# Substitutions in an antibody Fv modelled against a Saliniramus antitoxin domain

The starting design is an antibody Fv modelled against the C-terminal portion of the sequence below, from an antitoxin Xre/MbcA/ParS toxin-binding domain-containing protein of Saliniramus. All structures and binding outcomes are computed, and none has experimental backing.

Target: MDIDQILIKSLVQNGGLTDEDIAAIAGVPIAALAGWKSGHAKPPRHALILADLGHVTEHLAAYYTPDEIRHWLHAPHPQLDGTRPVDLIRHGRSIAVSAVIDRLDGDVFI

Starting design: VH: QVQLQQSGAELVKPGASVKLSCKASGYIPKFFIFNWVRQRPEQGLEWIGWINNGNGRQQYNEKFKGKATLTTDTSSSTAYMQLSRLTSEDSAVYFCARYTPLDDPMYWGQGTLVTVSA VL: DIVMTQSPATLSVTPGDRVSLSCRASQSISNDLHWYQQKSHESPRLLIKYAKWLDSGIPSRFSGSGSGSDFTLSINSVEPEDVGVYYCQNTKKGSATFGAGTKLELK

Modelled complex:
């Protein structure tokens, strides 16, 4: 199993994401994801989206279960001006998502 | 449904200590924060401190350092606050509240009355 | 430490009024500002988080605005059950300090 297949498996098992979620976040048909899982090369843009998603889900795993991670990623967040984290990740804005997660260690709402 | 059940009223003498509890029931996420808030008679809300049930991290209002000590028991989903060297100025209602970014709405306990009287 | 100043201290209203409550921070707190309601003899209730986002179950007549150091809670048509004290809270850098409150009462 290559590094890319390991990443996709981890997004499902540890990040709580379905194959449909991963394809939607990457902005591709499910068939493209199936190709990547079978070893077909990913375009650099999609590889970056998946890598960013992997970093975010790994960061969240310190705080949340896989089901909670899936919910967190799809919920509008006040700290992201009502944007969903998945939409920011899809558009290459995962740094903003990571900044919110960084606050969980040392920021207490209420 | 989530509920926070706080321990019963306390009547104590000056110089004593008291340990208050706040038990969460219902859905218990992996990660959430217990906040503690004091309200003295006819006064506003004063933040005491918070403790993370998942990792034990905590932060205190400087005013309450040395007065309040926060702990959790994760097996019973219960937060505790010990108040030390009590004076009449510590007579108040003490609230706990639970927040996690996954929770909506925020949940509050019913409050615990502490009366410090000679 | 960041000081939260609420004004007015007391606001007397008639049901149906549109009202605005002010909260000012002594330093910028970006949007780390939250609003609470406390009715007589009750626990506080979170109304608005991060300046403008209603907590679940809060009526839409409540709204929040502002960022940085100046924040406003608005009630677009006051109802009798809105009587109580309203607190703002700063949570920047793990703080959770409250303002002194604004008492909302009926005329």
């Amino acid at each position: 199993m290559d590094i890319d297949q390991i990443l996709i498996k981890s997004l499902v098992q540890n990040g709580g994401l379905t194959d449909e979620d991963i394809a939607a976040i990457a902005g591709v048909p499910i068939a493209a994801l199936a190709g990547w899982k079978s070893g077909h090369a990913k375009p650099p843009r999609h590889a970056l989206i998946l890598a960013d998603l992997g970093h975010v889900t790994e960061h969240l795993a310190a705080y949340y279960t896989p089901d909670e991670i899936r919910h967190w990623l799809h919920a509008p967040h006040p700290q992201l001006d009502g944007t969903r984290p998945v939409d920011l990740i899809r558009h290459g804005r995962s740094i903003a998502v990571s900044a919110v997660i960084d606050r969980l260690d040392g920021d207490v709402f209420i | 449904q989530v509920q926070l059940q706080q321990s019963g009223a306390e009547l104590v003498k000056p110089g004593a200590s008291v340990k208050l509890s706040c038990k969460a029931s219902g859905y218990i996420p992996k990660f959430f924060i217990f906040n503690w808030v004091r309200q003295r008679p006819e006064q506003g809300l004063e933040w005491i401190g918070w403790i993370n049930n998942g990792n034990g991290r905590q932060q205190y209002n400087e005013k309450f350092k040395g007065k309040a000590t926060l702990t959790t028991d994760t097996s019973s989903s219960t937060a505790y606050m010990q108040l030390s060297r009590l004076t009449s100025e510590d007579s108040a209602v003490y609230f706990c509240a639970r927040y996690t970014p996954l929770d909506d709405p925020m949940y509050w306990g019913q409050g615990t009355l502490v009366t410090v009287s000679a | 430490d960041i000081v939260m100043t609420q004004s007015p201290a007391t606001l007397s209203v008639t049901p149906g009024d549109r009202v605005s409550l002010s909260c000012r921070a002594s330093q910028s707190i970006s949007n780390d500002l939250h609003w609470y309601q406390q009715k007589s003899h009750e626990s506080p209730r979170l109304l608005i988080k991060y300046a403008k986002w209603l907590d679940s179950g809060i009526p839409s007549r409540f709204s929040g605005s502002g960022s940085g150091s100046d924040f406003t809670l608005s009630i677009n048509s006051v109802e009798p059950e809105d009587v109580g004290v309203y607190y703002c809270q700063n949570t920047k850098k793990g703080s959770a300090t409250f303002g002194a409150g604004t008492k909302l009462e009926l005329k």

Numbering is sequential along each chain. HC and LC mark the binder's heavy and light chains, and residues without either label belong to the target.

The target's terminal Phe109 and Ile110 sit between the two chains, against HC Tyr99 and neighboring side chains, and HC Asn35 hydrogen-bonds to the Ile110 backbone. HC CDR-H1 and CDR-H3 cover a patch around Tyr63, Tyr64 and Glu68. LC CDR-L2 lies on the Pro78 loop, and LC Asp32 forms a salt bridge with Arg103. Each trial modifies the best design so far, called the reference, and is compared with it.

## HC Tyr99 to Trp, HC Leu102 to Tyr, LC Asn31 to Phe

With these substitutions, predicted association is strongly disfavored relative to the reference. In CDR-H3, HC Tyr99 originally packs on Phe109 and Ile110, and HC Leu102 on Tyr64, Glu68 and Trp72, while LC Asn31 only grazes Pro78. The variant cannot be placed reliably, so its contacts are unknown. All three side chains grow, which makes crowding a plausible cause.

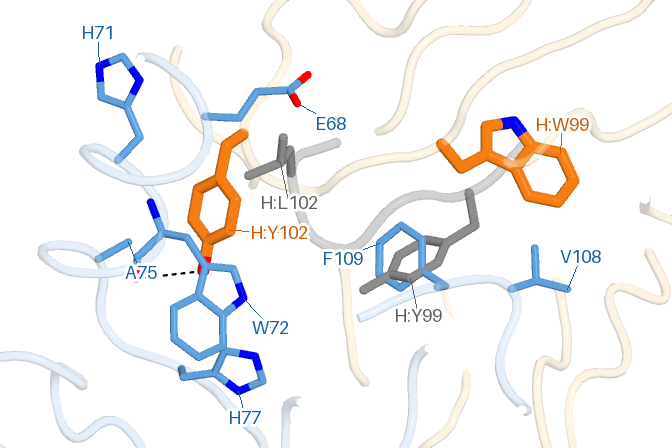
HC Leu102 to Tyr and HC Tyr99 to Trp near Glu68, Trp72 and Phe109, with old side chains gray, new ones orange and target residues blue. Dashes in these pictures mark polar contacts in a single prediction; the discussion ignores those that don't recur across predictions.

## HC Lys30 to Arg, HC Gly54 to Leu

This pair is a predicted gain for binding and becomes the reference. HC Arg30 keeps the lysine's hydrogen bond to the Ala61 backbone and its packing along Tyr63, Tyr64 and Thr65, and adds a bond from its own backbone to Glu68. In CDR-H2, HC Leu54 packs on Tyr63, where glycine had no lasting contact. Fuller coverage of this aromatic patch may outweigh some lost packing on Ile110.

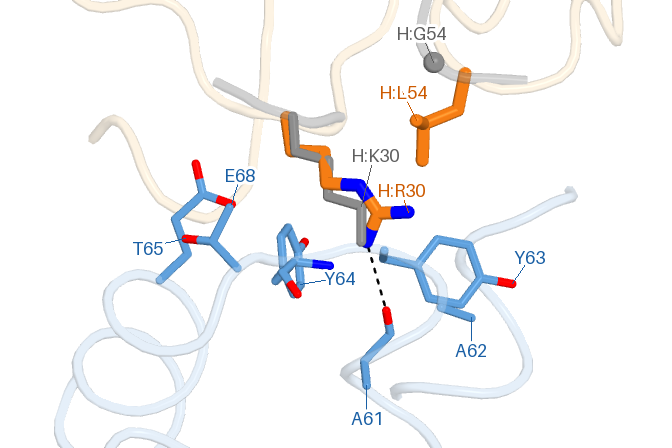
HC Lys30 to Arg and HC Gly54 to Leu beside Ala61, Tyr63, Tyr64 and Glu68.

## HC Asn52 to Lys, HC Asp104 to Tyr

The computed verdict on this pair is unfavorable. Both positions previously contribute little direct contact. HC Lys52 now bonds to the Leu104 backbone, and HC Tyr104 bonds to the Asp67 backbone and packs on Asp67, Glu68 and His71. However, the pose shifts, breaking the bonds from HC Tyr27 to Glu68 and from HC Arg30 to Ala61. The new contacts apparently do not compensate.

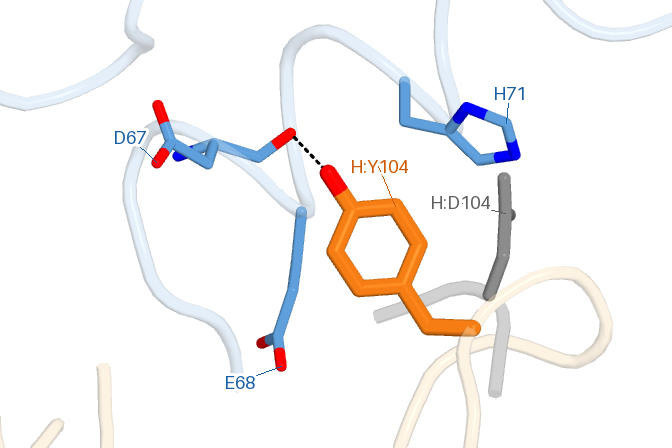
HC Asp104 to Tyr near Asp67, Glu68 and His71, with the old binder laid onto the new pose.

## HC Arg57 to Lys, HC Pro105 to Ser, LC Trp53 to Thr

This set is predicted to strengthen binding and is carried forward. HC Arg57 contacts Asp105, whereas the lysine forms a salt bridge with Asp107, a good match of charges. LC Thr53 keeps the tryptophan's contact with Pro78 but gives up Pro76 and Gly82. HC position 105 has no lasting contact in either form. Elsewhere, HC Phe31 and HC Ile33 gain packing on Phe109, and HC Arg30 bonds to the Tyr64 backbone. No single substitution can be credited.

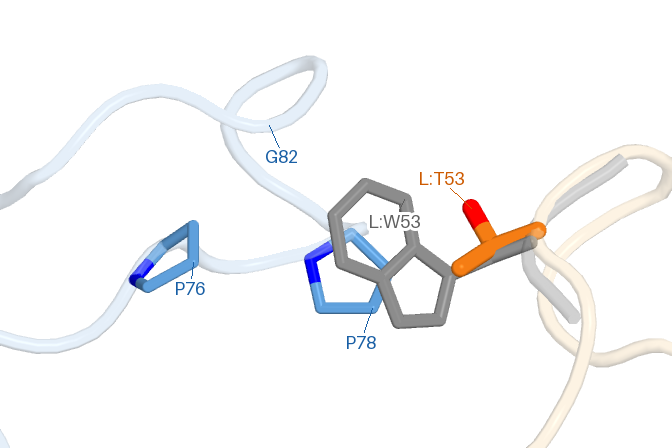
LC Trp53 to Thr beside Pro76, Pro78 and Gly82.

## HC Tyr27 to Gly, HC Tyr99 to Asp, HC Met106 to Phe

Relative to the reference, this variant is expected to bind far worse. Glycine removes the HC Tyr27 hydrogen bond to Glu68. HC Asp99 bonds to the Ile110 backbone but no longer packs on Phe109, and HC Asn35 loses its own bond to Ile110. HC Phe106 packs on Ile110 as methionine did. A short, charged side chain is probably a poor replacement for a ring among these hydrophobic residues.

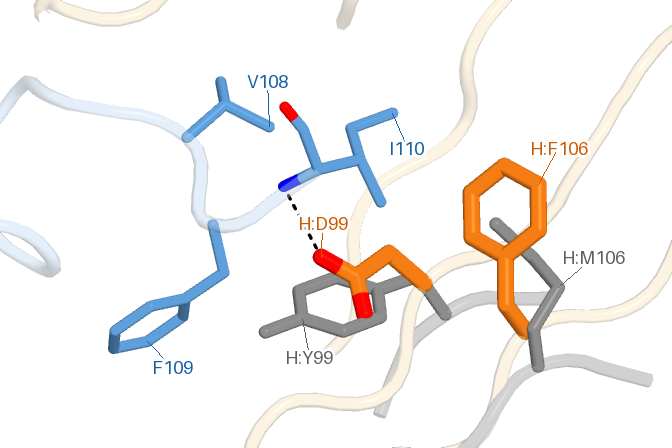
HC Tyr99 to Asp and HC Met106 to Phe around Val108, Phe109 and Ile110.

## HC Asp104 to Tyr, LC Ile29 to Val

Modelled association is disfavored with this pair. HC Asp104 only brushes Pro78, Gln79 and Ile110, whereas the tyrosine bonds to His77 and packs on His77 and Pro78. LC position 29 stays out of contact. LC Tyr50 loses a hydrogen bond to Gln79, so the added ring may disturb the light chain's hold on this loop.

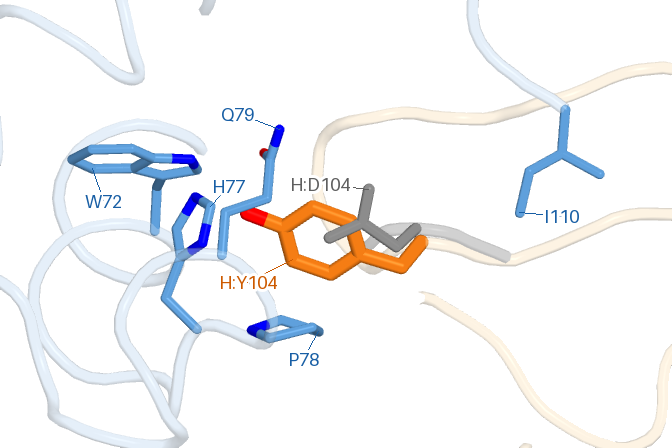
HC Asp104 to Tyr beside His77, Pro78 and Gln79.

## HC Phe31 to Leu, HC Asp104 to Asn, HC Met106 to Glu

These substitutions are a predicted loss for binding. HC Leu31 retains Tyr63 and Tyr64 but lacks the phenylalanine's reach to Leu104 and Phe109. HC Asn104 packs on Pro78. HC Glu106 gives up the methionine's packing on Ile110, and the HC Asn35 bond to Ile110 disappears. Thinner hydrophobic contact around the target's terminus is a likely contributor.

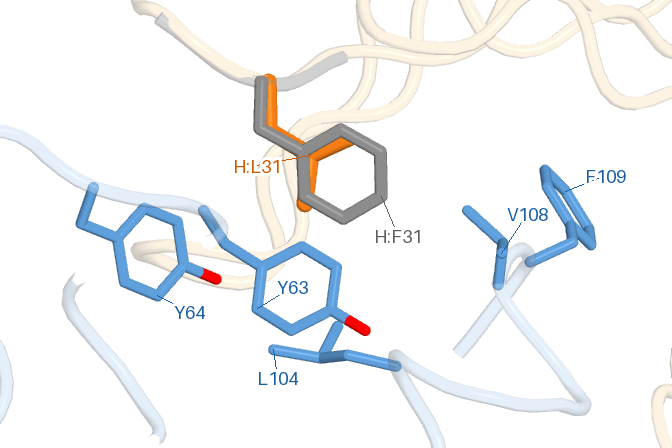
HC Phe31 to Leu among Tyr63, Tyr64, Leu104 and Phe109.

## HC Gln58 to Thr, LC Gly94 to Thr

The computed verdict here is favorable, and the variant becomes the reference. HC position 58 has no lasting target contact before or after. In CDR-L3, LC Gly94 makes a backbone-to-backbone hydrogen bond with Asp107, while the threonine only skims Gly106 and Asp107. The contacts do not explain the gain.

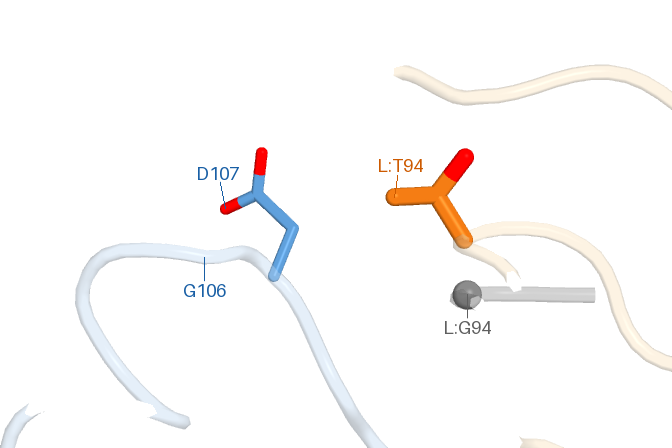
LC Gly94 to Thr beside Gly106 and Asp107.

## HC Tyr99 to Arg, LC Tyr50 to Phe

This pair is predicted to weaken binding. HC Arg99 still packs on Phe109 and Ile110 and adds a bond to the Ile110 backbone, but HC Asn35 loses its bond there, as it does with HC Asp99. LC Phe50 keeps Pro78 and Gln79 but loses the tyrosine's hydrogen bond to Gln79 and its packing on Ile110. Either substitution could account for the decline.

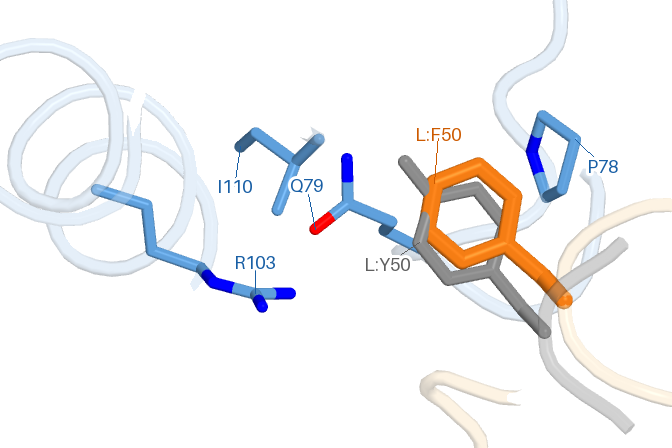
LC Tyr50 to Phe near Pro78, Gln79 and Ile110.

## HC Lys57 to Arg, LC Tyr50 to Gln

Relative to the reference, this variant probably binds worse in the model. HC Arg57 keeps the salt bridge with Asp107 but not the lysine's packing on it. LC Gln50 packs only on Gln79, without a hydrogen bond, suggesting that polarity alone cannot replace the tyrosine. HC Asn35 and HC Met106 also lose hold of Ile110.

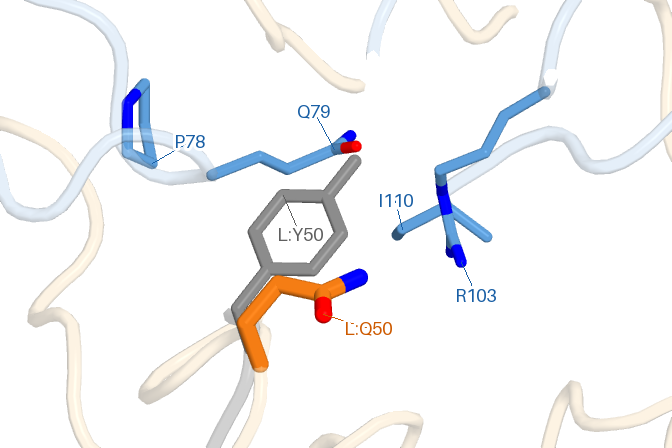
LC Tyr50 to Gln near Pro78, Gln79 and Ile110.

## HC Asp104 to Asn, LC Tyr50 to Leu

Predicted association is disfavored for the binder carrying this pair. HC Asn104 remains as peripheral as the aspartate. LC Leu50 packs on Pro78 and Gln79 but lacks the Gln79 bond and the Ile110 contact, and HC Asn35, HC Met106 and LC His34 all release Ile110. Taken together, the Phe, Gln and Leu variants suggest that LC position 50 benefits from both a ring and a hydroxyl.

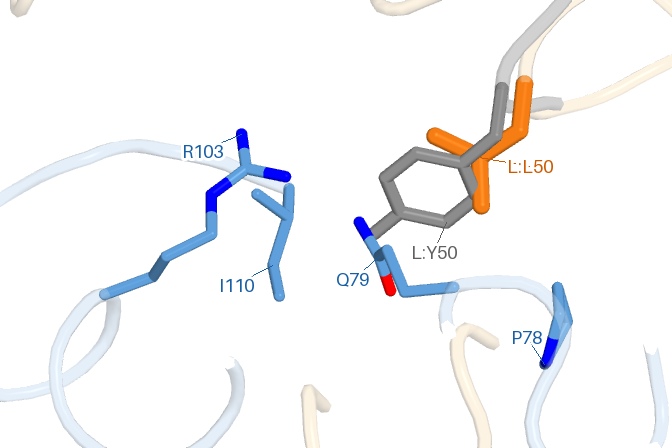
LC Tyr50 to Leu near Pro78, Gln79 and Ile110.

## HC Arg30 to Pro, HC Phe31 to Asn, HC Asp104 to Glu

This set is a large predicted loss for binding. The Fv adopts a different pose, in which HC Pro30 keeps none of the arginine's contacts. Proline lacks both the long side chain and a backbone hydrogen-bond donor. HC Asn31 bonds to the Ala61 and Ala62 backbones and packs on Tyr63 but leaves Tyr64 and Phe109, while HC Glu104 bonds to His71. The result is consistent with CDR-H1 anchoring the reference pose.

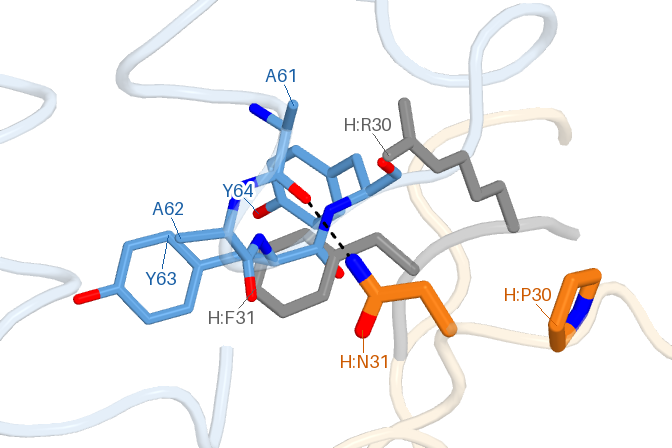
HC Phe31 to Asn and HC Arg30 to Pro near Ala61, Ala62, Tyr63 and Tyr64, with the old binder laid onto the new pose.

## HC Asn52 to Lys, HC Asp104 to Asn, LC Thr94 to Gly

The computed verdict on these substitutions is unfavorable. HC Lys52 bonds to the Leu104 and Asp105 backbones and packs on Val108, where asparagine had no lasting contact. HC Asn104 packs on Pro78, and LC Gly94 only grazes Asp107. Meanwhile, HC Phe31 and HC Ile33 lose Phe109, and HC Arg30 loses its Tyr64 bond. The lysine may reposition the target's tail at the expense of established packing.

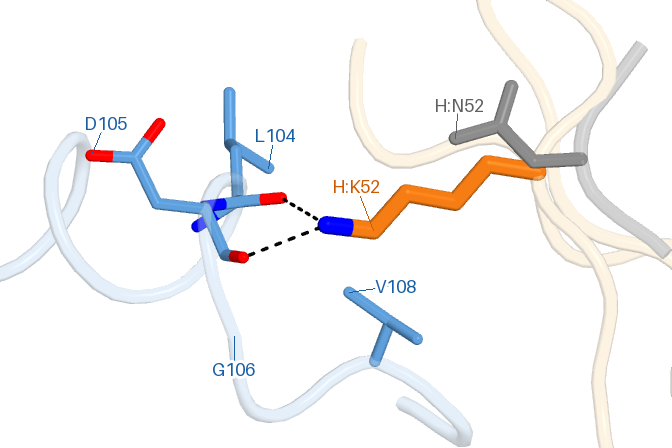
HC Asn52 to Lys beside Leu104, Asp105 and Val108.

## HC Lys57 to Arg, LC Asp32 to Ser

This pair is predicted to weaken binding greatly. HC Arg57 again keeps the Asp107 salt bridge without the packing. In CDR-L1, the neutral LC Ser32 loses the aspartate's salt bridge with Arg103 and makes no replacement contact. That missing charge pair is the likelier cause, although it is not tested alone.

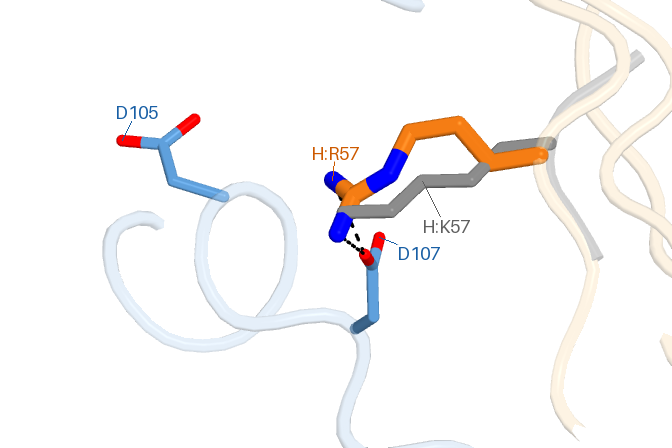
HC Lys57 to Arg near Asp105 and Asp107.

## HC Pro101 to Phe, HC Leu102 to Phe

Relative to the reference, this variant is expected to bind far worse. HC Phe101 keeps Leu104 and reaches Tyr64, Trp72 and Val100, but leaves Phe109. HC Phe102 packs on the same residues as the leucine but loses its backbone bond to Tyr64, and HC Arg30 also loses its bond to that residue. Adjacent rings, together with removal of the rigid proline, may distort CDR-H3 despite the broader contact.

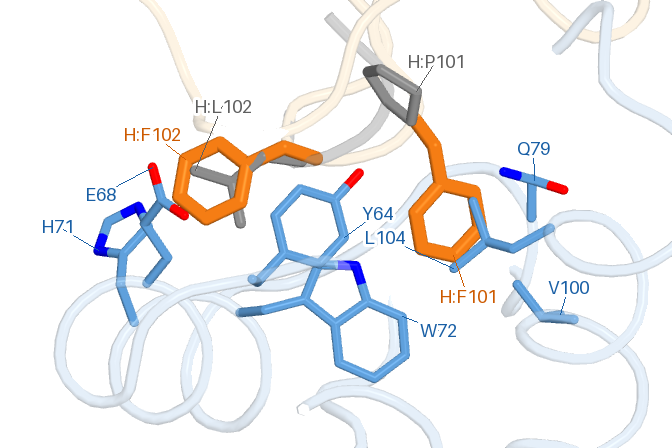
HC Leu102 to Phe and HC Pro101 to Phe among Tyr64, Glu68, Trp72 and Leu104.

## HC Arg30 to Lys, HC Phe31 to Tyr

Predicted association is strongly disfavored with this conservative pair. HC Lys30 keeps most of the arginine's contacts but not the bond to the Tyr64 backbone. HC Tyr31 stays on Tyr63 and Tyr64 and exchanges Phe109 for Leu104, while HC Trp50 loses contact with Asp107. The added hydroxyl may suit this hydrophobic site poorly, but the contacts only partly explain so large a decline.

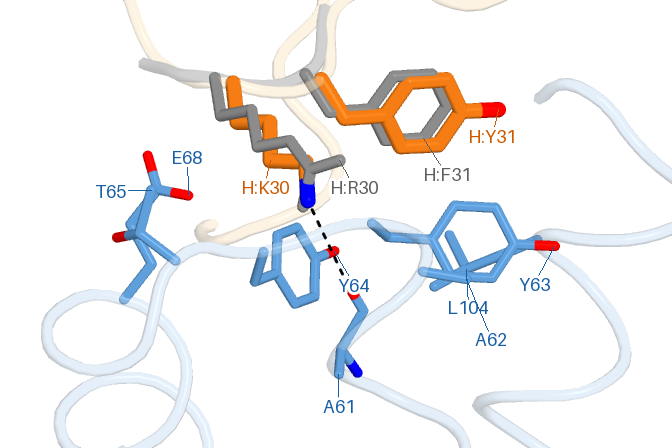
HC Arg30 to Lys and HC Phe31 to Tyr beside Ala61, Tyr63, Tyr64 and Leu104.

## The resulting design

The best design carries HC Lys30 to Arg, HC Gly54 to Leu, HC Arg57 to Lys, HC Gln58 to Thr, HC Pro105 to Ser, LC Trp53 to Thr and LC Gly94 to Thr. It is predicted to bind far better than the starting design, and its interface is modelled with confidence.

Final design: VH: QVQLQQSGAELVKPGASVKLSCKASGYIPRFFIFNWVRQRPEQGLEWIGWINNLNGKTQYNEKFKGKATLTTDTSSSTAYMQLSRLTSEDSAVYFCARYTPLDDSMYWGQGTLVTVSA VL: DIVMTQSPATLSVTPGDRVSLSCRASQSISNDLHWYQQKSHESPRLLIKYAKTLDSGIPSRFSGSGSGSDFTLSINSVEPEDVGVYYCQNTKKTSATFGAGTKLELK

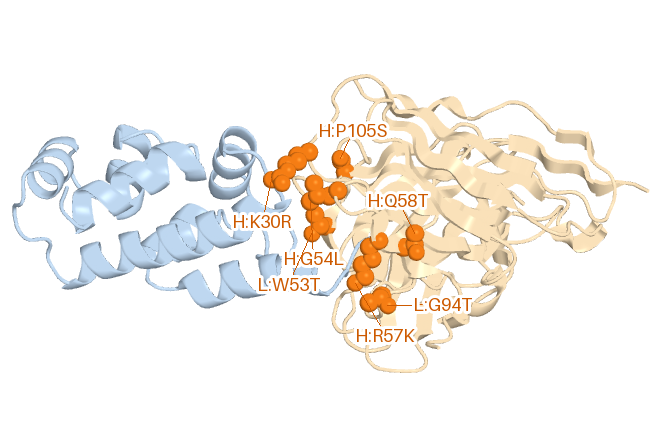
The whole final complex, with the target pale blue, the binder pale orange and side chains that differ from the start as orange spheres.

## What the predictions favor

Every trial combines substitutions, so preferences at individual positions are inferences. The predictions favor a largely hydrophobic, aromatic enclosure for Phe109 and Ile110, built from HC Phe31, HC Ile33, HC Trp50, HC Tyr99, HC Pro101, HC Met106, LC His34 and LC Thr91, with HC Asn35 bonding to the Ile110 backbone.

On the patch around Tyr63 and Tyr64, they favor a long hydrogen-bond donor at HC Arg30, aliphatic packing from HC Leu54 and HC Leu102, and a bond from HC Tyr27 to Glu68. LC Tyr50 supplies the ring and hydroxyl that suit Pro78 and Gln79. The charged flanks are matched by LC Asp32 opposite Arg103 and HC Lys57 opposite Asp107.

The predictions argue against enlarging HC positions 99, 101 and 102, placing charges at HC positions 99 and 106, introducing lysine at HC position 52, or replacing HC Phe31 or LC Tyr50. Every variant that replaces HC Asp104 also fares worse, although that residue makes little direct contact. Added contacts tend not to help when they come at the cost of the CDR-H1 hydrogen bonds or the hold on Phe109 and Ile110.